The target is the ribonuclease P protein component from Shewanella amazonensis, with the sequence: MTSYTFTRELRLLTPAQFQAVFTNPVKASSAEITLLATPNTQEHPRVGLTVPKKQVKRAHDRNRVKRVIRESFRMHQHDLPSLDIVVLVRKGVMDLENPELHKLVDKLWRKLSRRFNG

The starting binder is a nanobody, numbered sequentially along its chain: QVQLVESGGGMVQPGGSLRLSCAASGFTDSIFLMSWVRRAPGKGPEWVSTIVVERGEINYADSVKGRFTISRDNAKNTLYLQMNSLKPEDTALYYCAAVDYDSGHPHWGQGTQVTVSS

A model of the two together, with the target as the first chain:
């Protein structure tokens, strides 16, 4: 049975891991969200989420955005290439309800995969 | 417009110390991380240290750990690198880099030269 759990090994945790992505990333973006990615040596993707406190001031709103993105990543974890992915969220994300945010992020994973393979 | 201005470089004898500064201005969105990267003569860029701004998490390259200290003055939006026990191998052009949530790519300064010799 294939697990879709968002486990700890699927996360980017350290500044060094984040910095490595920015050296020469593959990019997929919208007005609200930017994905930056670099190949890893794991046999699965990893994701690091960050939502700026200055731009999304309420913790409830930041947690909602993070939850939607994690759920989307979790469901794509077996379809994505073995990439370390940083998710940079901009203030415009607050204009999206959960269904629209899910749809946006799902599209961005596919865009990222195409750009990495192309 | 976004600007990163490094200062504090110079010539110093082995075992000496220098403190580098990087003043950041013109960022309209929050800065996600700031880094020091160096280029020795005839070599490619070498990552030195990174701070993830909102988390306060810090990492160093093994080659400088225990000798260099990264820090940031949030009020002045200035990044620092305290360099102690300098070696000839530390001779390089030192660049400040910053990644904001808006652009999703590094912005670079012009660099400040550090020369360690007898």
């Amino acid at each position: 049975m294939t697990s879709y759990t968002f486990t700890r090994e699927l996360r980017l945790l350290t500044p060094a891991q984040f910095q490595a992505v920015f050296t020469n990333p593959v990019k997929a973006s919208s007005a609200e969200i930017t994905l930056l990615a670099t190949p890893n040596t794991q046999e699965h993707p990893r994701v690091g989420l960050t939502v700026p406190k200055k731009q999304v001031k309420r913790a409830h709103d930041r947690n909602r955005v993070k939850r939607v993105i994690r759920e989307s990543f979790r469901m794509h974890q077996h379809d994505l290439p073995s990439l370390d992915i940083v998710v940079l969220v901009r203030k415009g994300v607050m204009d999206l309800e959960n269904p629209e945010l899910h749809k946006l992020v799902d599209k961005l994973w596919r865009k990222l995969s195409r750009r990495f393979n192309g | 417009q976004v600007q990163l201005v490094e200062s504090g470089g110079g010539m110093v004898q082995p075992g000496g110390s220098l403190r580098l500064s990087c003043a950041a201005s013109g960022f309209t969105d929050s800065i996600f991380l700031m880094s020091w990267v160096r280029r020795a003569p005839g070599k490619g860029p070498e990552w030195v240290s990174t701070i993830v701004v909102e988390r306060g998490e810090i990492n160093y390259a093994d080659s400088v750990k225990g000798r260099f200290t990264i820090s940031r003055d949030n009020a002045k939006n200035t990044l620092y690198l305290q360099m102690n026990s300098l070696k000839p191998e530390d001779t390089a052009l030192y660049y400040c880099a910053a990644v904001d949530y808006d652009s999703g790519h590094p912005h670079w300064g012009q660099g400040t030269q550090v020369t360690v010799s007898s």

All the structures and outcomes here are computed predictions, and none comes from an experiment.

Is changing the binder's leucine 33 to methionine and valine 52 to serine a good idea or a bad one for binding? A bad one, as predicted binding drops. Leu33 in CDR1 rests against the target's Phe22, and Val52 in CDR2 against its Pro15, but the variant cannot be placed reliably on the target. Disturbing these nonpolar contacts may be the cause, though this step cannot separate the two substitutions.

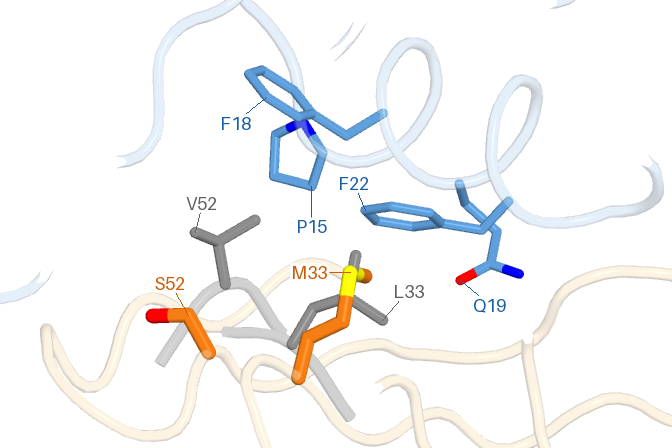
Leucine 33 to methionine and valine 52 to serine, with old side chains in gray, new ones in orange, and the target's Pro15, Phe18, Gln19 and Phe22 in blue. Only one of the repeated predictions is pictured each time, with dashes for its possible hydrogen bonds; the text goes by what most predictions agree on, which may be fewer bonds.

Would you expect glutamate 57 to alanine to loosen the binder's hold? No, it is predicted to tighten it. This CDR2 position lies against the target's Pro15 both before and after. Alanine keeps the contact without holding a charge beside a nonpolar ring, which may explain the gain. Ala57 joins the running best.

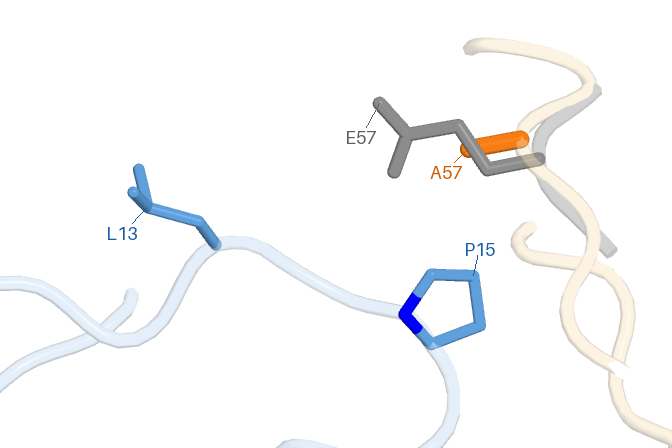
Glutamate 57 to alanine, beside the target's Leu13 and Pro15.

Would asparagine 59 to valine set this binder back? Yes, modelled binding worsens. Asn59 in CDR2 touches the target's Pro15 and Ala16, and hydrogen bonds to its Thr14 and the backbone of Ala16. Valine keeps the packing, but its side chain cannot form those bonds, and the binder's Leu33, Trp47 and Thr50 also give up contacts. A new hydrogen bond from binder Thr50 to target Gln19 apparently does not compensate.

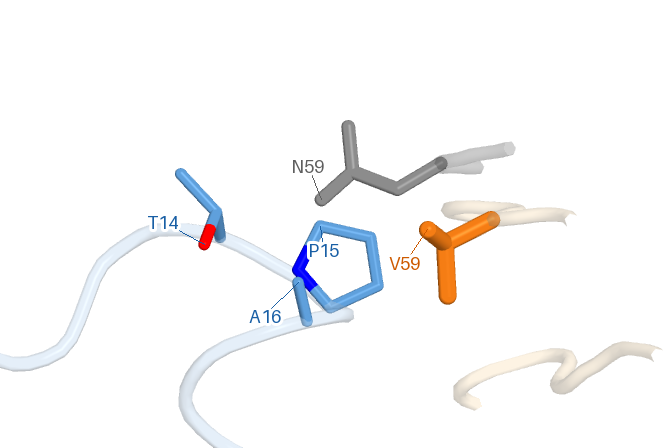
Asparagine 59 to valine, with the target's Thr14, Pro15 and Ala16.

If we change serine 30 to aspartate and glycine 104 to proline, does the binder hold on any differently? Yes, its predicted hold is far weaker. Ser30 in CDR1 only grazes the target's Pro52, Lys54 and Gln55, as Gly104 in CDR3 does its Phe22, Leu36 and Leu88. Even so, the variant has no dependable bound structure. Proline restricts the backbone and might distort CDR3, but either substitution could contribute.

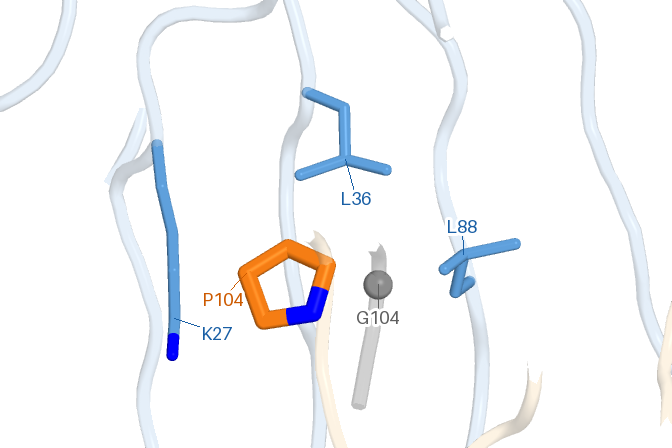
Glycine 104 to proline, near the target's Lys27, Leu36 and Leu88.

What verdict describes the effect of glycine 104 to threonine on predicted binding? Decline, and a steep one. Glycine's faint contacts give way to a complex too uncertain to interpret. Threonine branches right beside the backbone, so the loop may prefer either the small size of glycine or the backbone angles it allows.

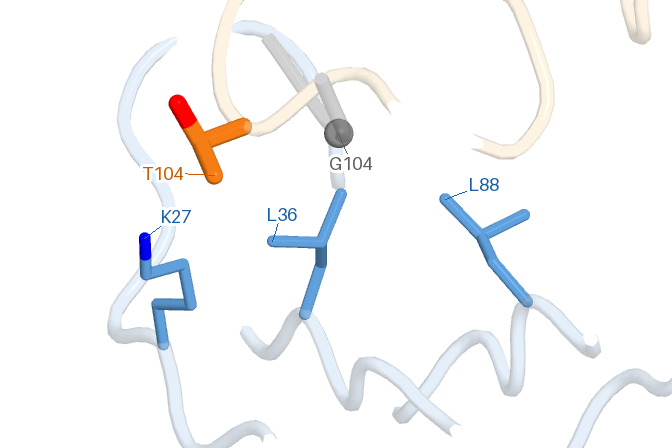
Glycine 104 to threonine, near the target's Lys27, Leu36 and Leu88.

Where does serine 30 to leucine with phenylalanine 32 to methionine stand relative to the running best? Far behind it in predicted binding. Phe32 in CDR1 nestles among the target's Phe18, Phe22, Thr50, Val86 and Leu88, whereas the variant finds no clear seat. Flexible methionine may fill this mostly nonpolar patch less well than a flat ring, although Leu30 could share the blame.

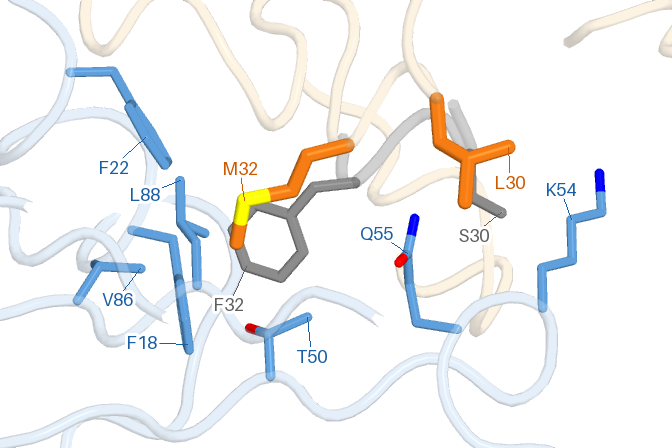
Phenylalanine 32 to methionine and serine 30 to leucine, with target residues including Phe18, Phe22, Lys54 and Leu88.

Is tyrosine 101 to alanine a good idea or a bad one? A bad one, since computed affinity falls sharply. Tyr101 in CDR3 lies across the target's Thr50, Pro52 and Leu88, and with alanine there no convincing complex emerges. A methyl group probably cannot replace a broad ring that spans both a loop and a strand of the target.

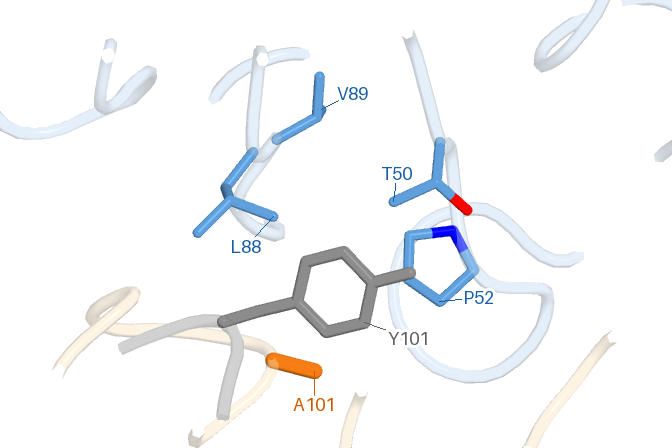
Tyrosine 101 to alanine, with the target's Thr50, Pro52, Leu88 and Val89.

Would you expect valine 99 to lysine to loosen the hold? Yes, the modelled hold loosens greatly. Val99 in CDR3 presses against the target's Phe22, while the lysine variant's placement is uncertain. A long, charged side chain is probably costly to bury beside that nonpolar ring.

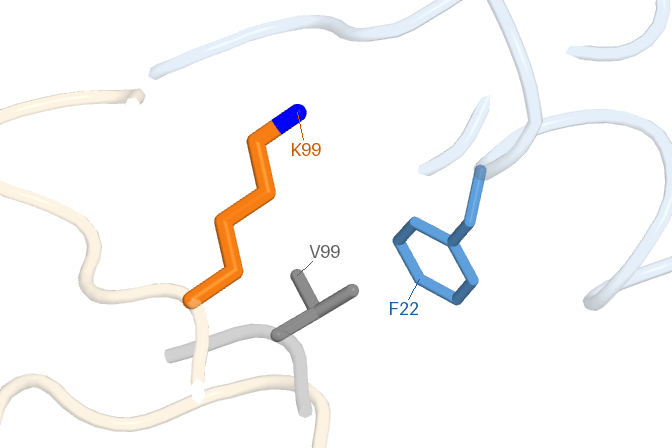
Valine 99 to lysine, beside the target's Phe22.

Would serine 103 to aspartate be a move backward? Yes, predicted binding worsens. Both residues hydrogen bond through their backbone to the target's Lys27, so the contacts do not explain the loss at this CDR3 position.

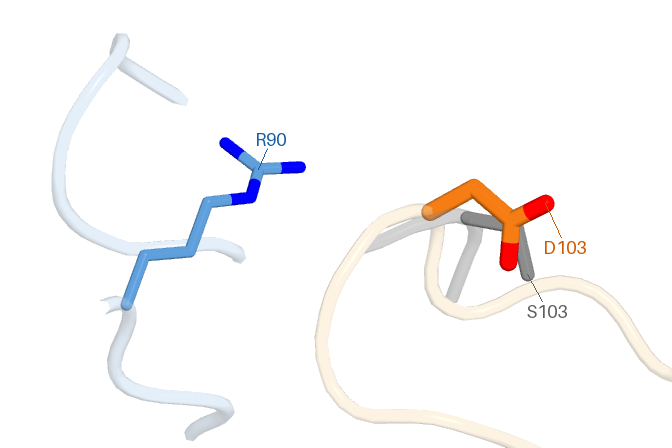
Serine 103 to aspartate, near the target's Arg90.

If we change the binder's threonine 50 to tyrosine and valine 99 to methionine, does it hold on any differently? Yes, it is predicted to lose much of its hold. Binder Thr50 in CDR2 sits against the target's Pro15 and Gln19, and Val99 against its Phe22, but the variant yields no trustworthy arrangement. Both replacements are larger, and either might crowd the target's helix.

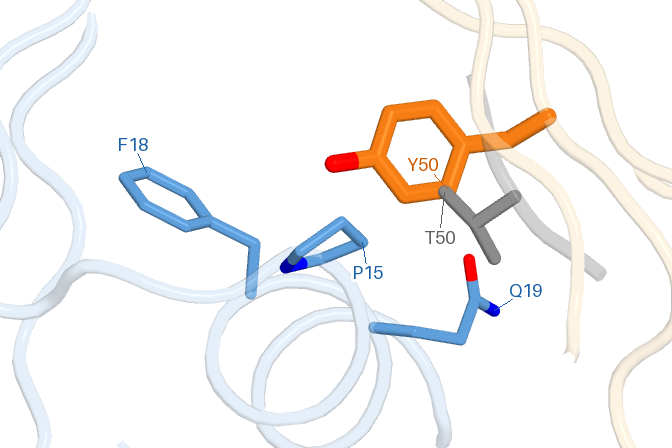
Threonine 50 to tyrosine, with the target's Pro15, Phe18 and Gln19.

What does leucine 33 to tyrosine bring for computed binding? Decline, by a wide margin. In the running best, Leu33 meets the target's Phe18 and Phe22; with tyrosine, the binder's position is unresolved. The space beside those rings seems to suit leucine better than a longer, rigid side chain with a polar tip.

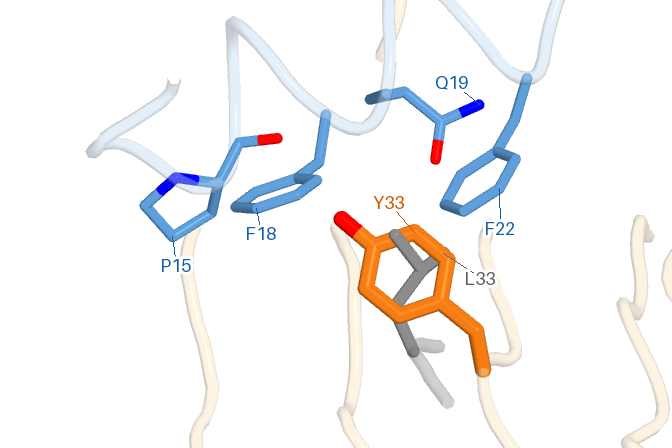
Leucine 33 to tyrosine, with the target's Pro15, Phe18, Gln19 and Phe22.

Where does phenylalanine 32 to isoleucine with serine 35 to alanine stand? Behind the running best in predicted binding. Isoleucine still touches the target's Phe22 and Leu88 but no longer reaches its Phe18, Thr50 or Val86, and alanine drops the hydrogen bond from Ser35 to target Gln19. The binder's Leu33, Thr50 and Asn59 also lose contacts, although Tyr101 gains hydrogen bonds to the backbone of target Thr50 and Val89. Either substitution could account for the decline.

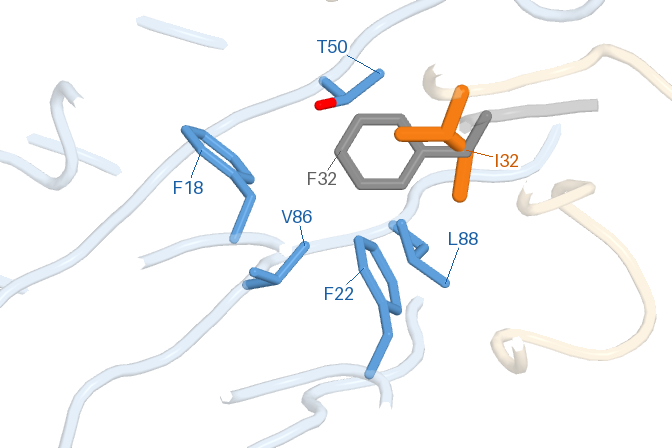
Phenylalanine 32 to isoleucine, among the target's Phe18, Phe22, Thr50, Val86 and Leu88.

Is glycine 104 to proline on its own a good idea or a bad one? A bad one, with a large fall in predicted binding. Glycine's light touch on the target's Phe22, Leu36 and Leu88 gives way to an unreliable complex. Proline is therefore enough to do harm without Asp30, perhaps by forcing CDR3 out of shape.

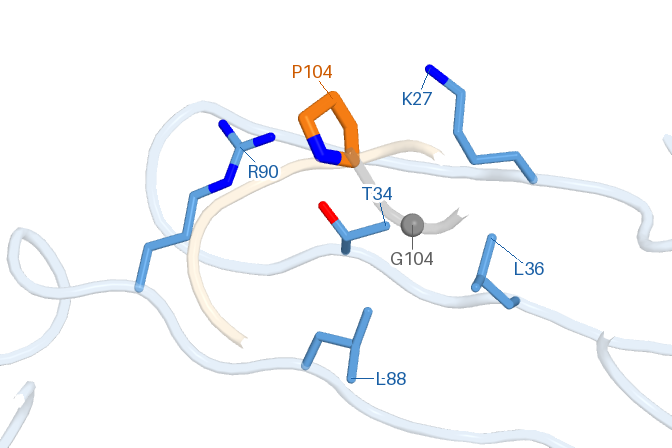
Glycine 104 to proline, with the target's Lys27, Thr34, Leu36, Leu88 and Arg90.

Would you expect valine 52 to methionine to loosen the hold? No, the computed hold tightens. Methionine keeps valine's contact with the target's Pro15 and also reaches its Phe18. The longer nonpolar chain probably covers more of the helix's hydrophobic face. Met52 is carried forward with Ala57.

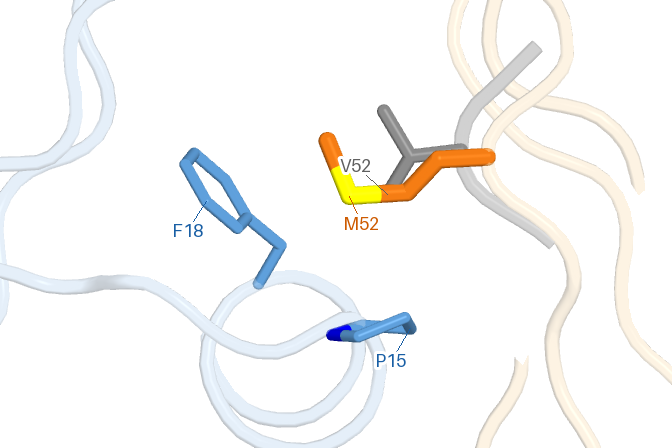
Valine 52 to methionine, beside the target's Pro15 and Phe18.

Would glutamate 54 to glutamine with proline 106 to glutamine set the binder back? No, predicted binding moves forward. Glu54 in CDR2 touches the target's Pro52 and Lys53 and hydrogen bonds to the latter's backbone, whereas Gln54 merely brushes Pro52. In CDR3, Pro106 hardly reaches target Phe22, but Gln106 hydrogen bonds to target Gln19.

Elsewhere, the binder's Leu33, Asn59 and Tyr101 gain contacts, Phe32 and Trp47 lose some, and Asp102 gives up its salt bridge to target Arg90. The new bond to Gln19 may help, but this step cannot credit either substitution alone. Both enter the running best.

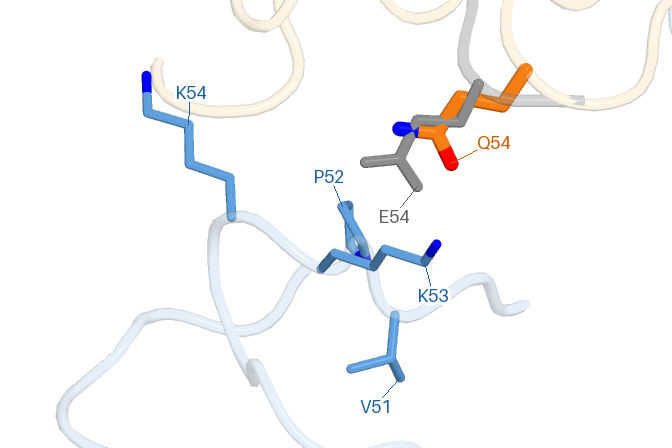
Glutamate 54 to glutamine, with the target's Val51, Pro52, Lys53 and Lys54.

If we change arginine 55 to serine, does the binder hold on any differently? Not really; modelled binding is about the same. Arg55 in CDR2 hydrogen bonds to the backbone of the target's Leu13, while serine makes no lasting contact, and the bond from binder Ser35 to target Gln19 also disappears. These bonds seem to add little net strength here. The running best keeps Arg55.

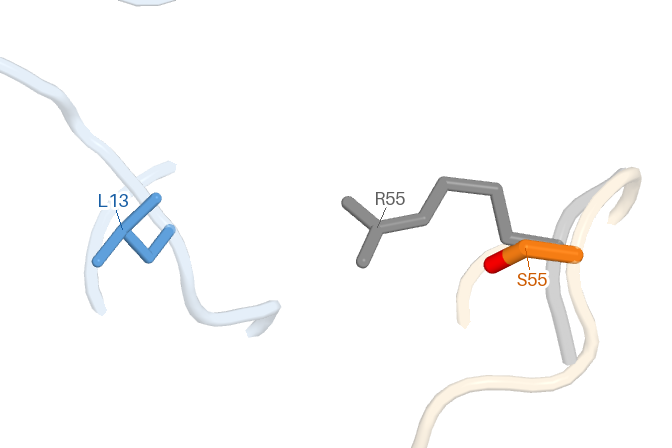
Arginine 55 to serine, near the target's Leu13.

Which word sums up glutamine 54 to methionine with glycine 104 to methionine? Decline, in predicted binding. Where the old residues only skim the target, Met54 settles on its Pro52 and Met104 on its Thr34, Leu88 and Arg90. However, hydrogen bonds from binder Ser35 to target Gln19 and from binder Asp102 to target Gln55 vanish. Added bulk may shift the loops, though the separate effects are unknown.

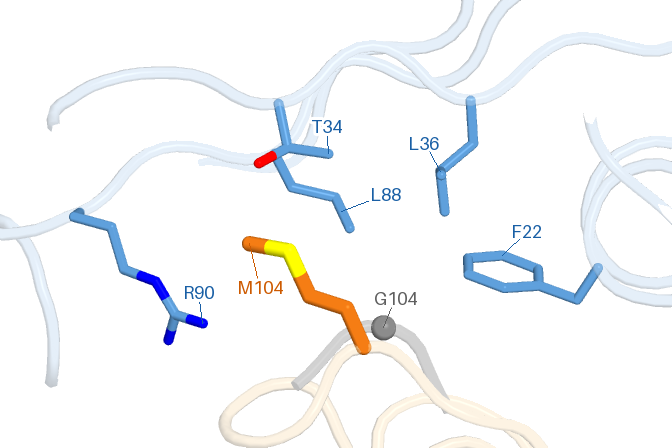
Glycine 104 to methionine, with the target's Phe22, Thr34, Leu36, Leu88 and Arg90.

Where does phenylalanine 32 to glutamate stand relative to the running best? Far behind in computed affinity. Phe32 lies against the target's Phe18, Phe22 and Thr50, but glutamate touches its Pro52 instead, and the contacts of the binder's Asp29, Leu33 and Tyr101 rearrange. The charge apparently avoids the nonpolar patch that the ring covers.

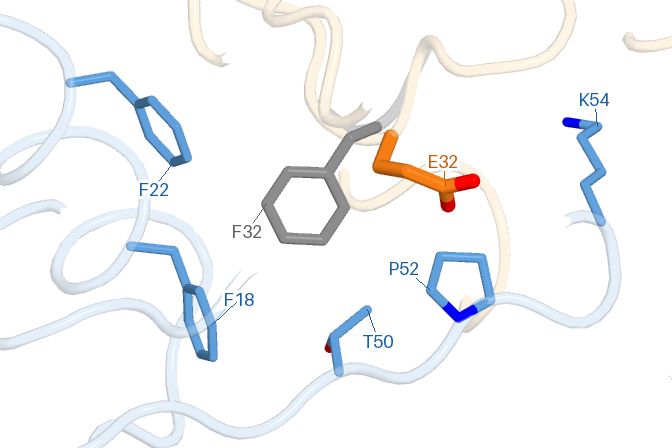
Phenylalanine 32 to glutamate, with the target's Phe18, Phe22, Thr50, Pro52 and Lys54.

Is glycine 104 to phenylalanine a good idea or a bad one? A bad one, as predicted binding drops. In place of glycine's glancing contacts, the ring rests on the target's Thr34, Leu88 and Arg90. Binder Thr28 gains hydrogen bonds to target Lys54, but binder Asp102 again loses its bond to target Gln55. The extra packing probably does not repay the disturbance to CDR3.

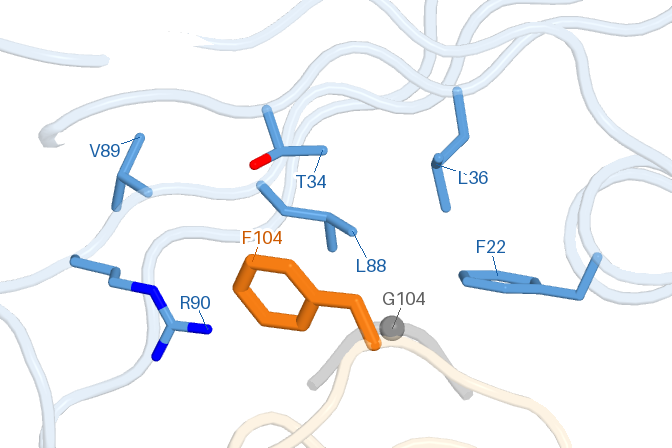
Glycine 104 to phenylalanine, with target residues including Phe22, Thr34, Leu88 and Arg90.

The best design overall carries Met52, Gln54, Ala57 and Gln106. It is predicted to bind far better than the start, with a confidently modelled interface, and its sequence is: QVQLVESGGGMVQPGGSLRLSCAASGFTDSIFLMSWVRRAPGKGPEWVSTIMVQRGAINYADSVKGRFTISRDNAKNTLYLQMNSLKPEDTALYYCAAVDYDSGHQHWGQGTQVTVSS

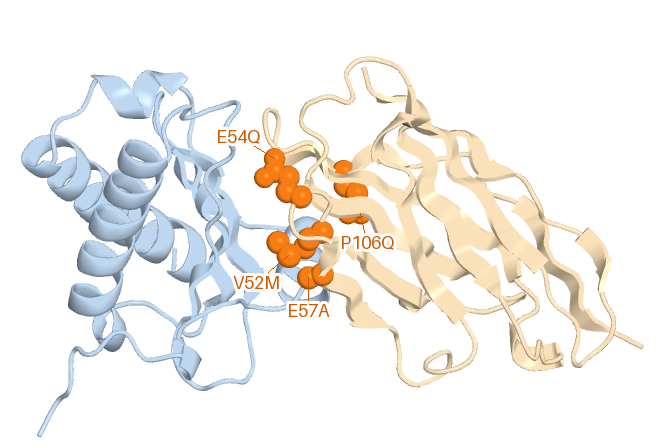
The whole final complex, with the target in pale blue, the binder in pale orange, and side chains that differ from the start as orange spheres.

Against this target, the predictions favor a binder that covers Pro15, Phe18 and Phe22 on the helix with well-fitted nonpolar side chains: an aromatic ring at binder position 32, leucine at 33, a long methionine at 52, a small, uncharged alanine at 57 and a compact valine at 99. They also favor the broad ring of Tyr101 across the target's Thr50, Pro52 and Leu88. Around that core, the binder's Asn59 supplies hydrogen bonds to target Thr14 and Ala16, while Ser35 and Gln106 bond to target Gln19, though their individual worth is less certain.

The predictions disfavor a charge at binder position 32 or 99, tyrosine at 33, valine at 59, alanine at 101 and aspartate at 103. They also favor leaving glycine at 104, where every replacement tried fares worse, even those that touch the target more closely.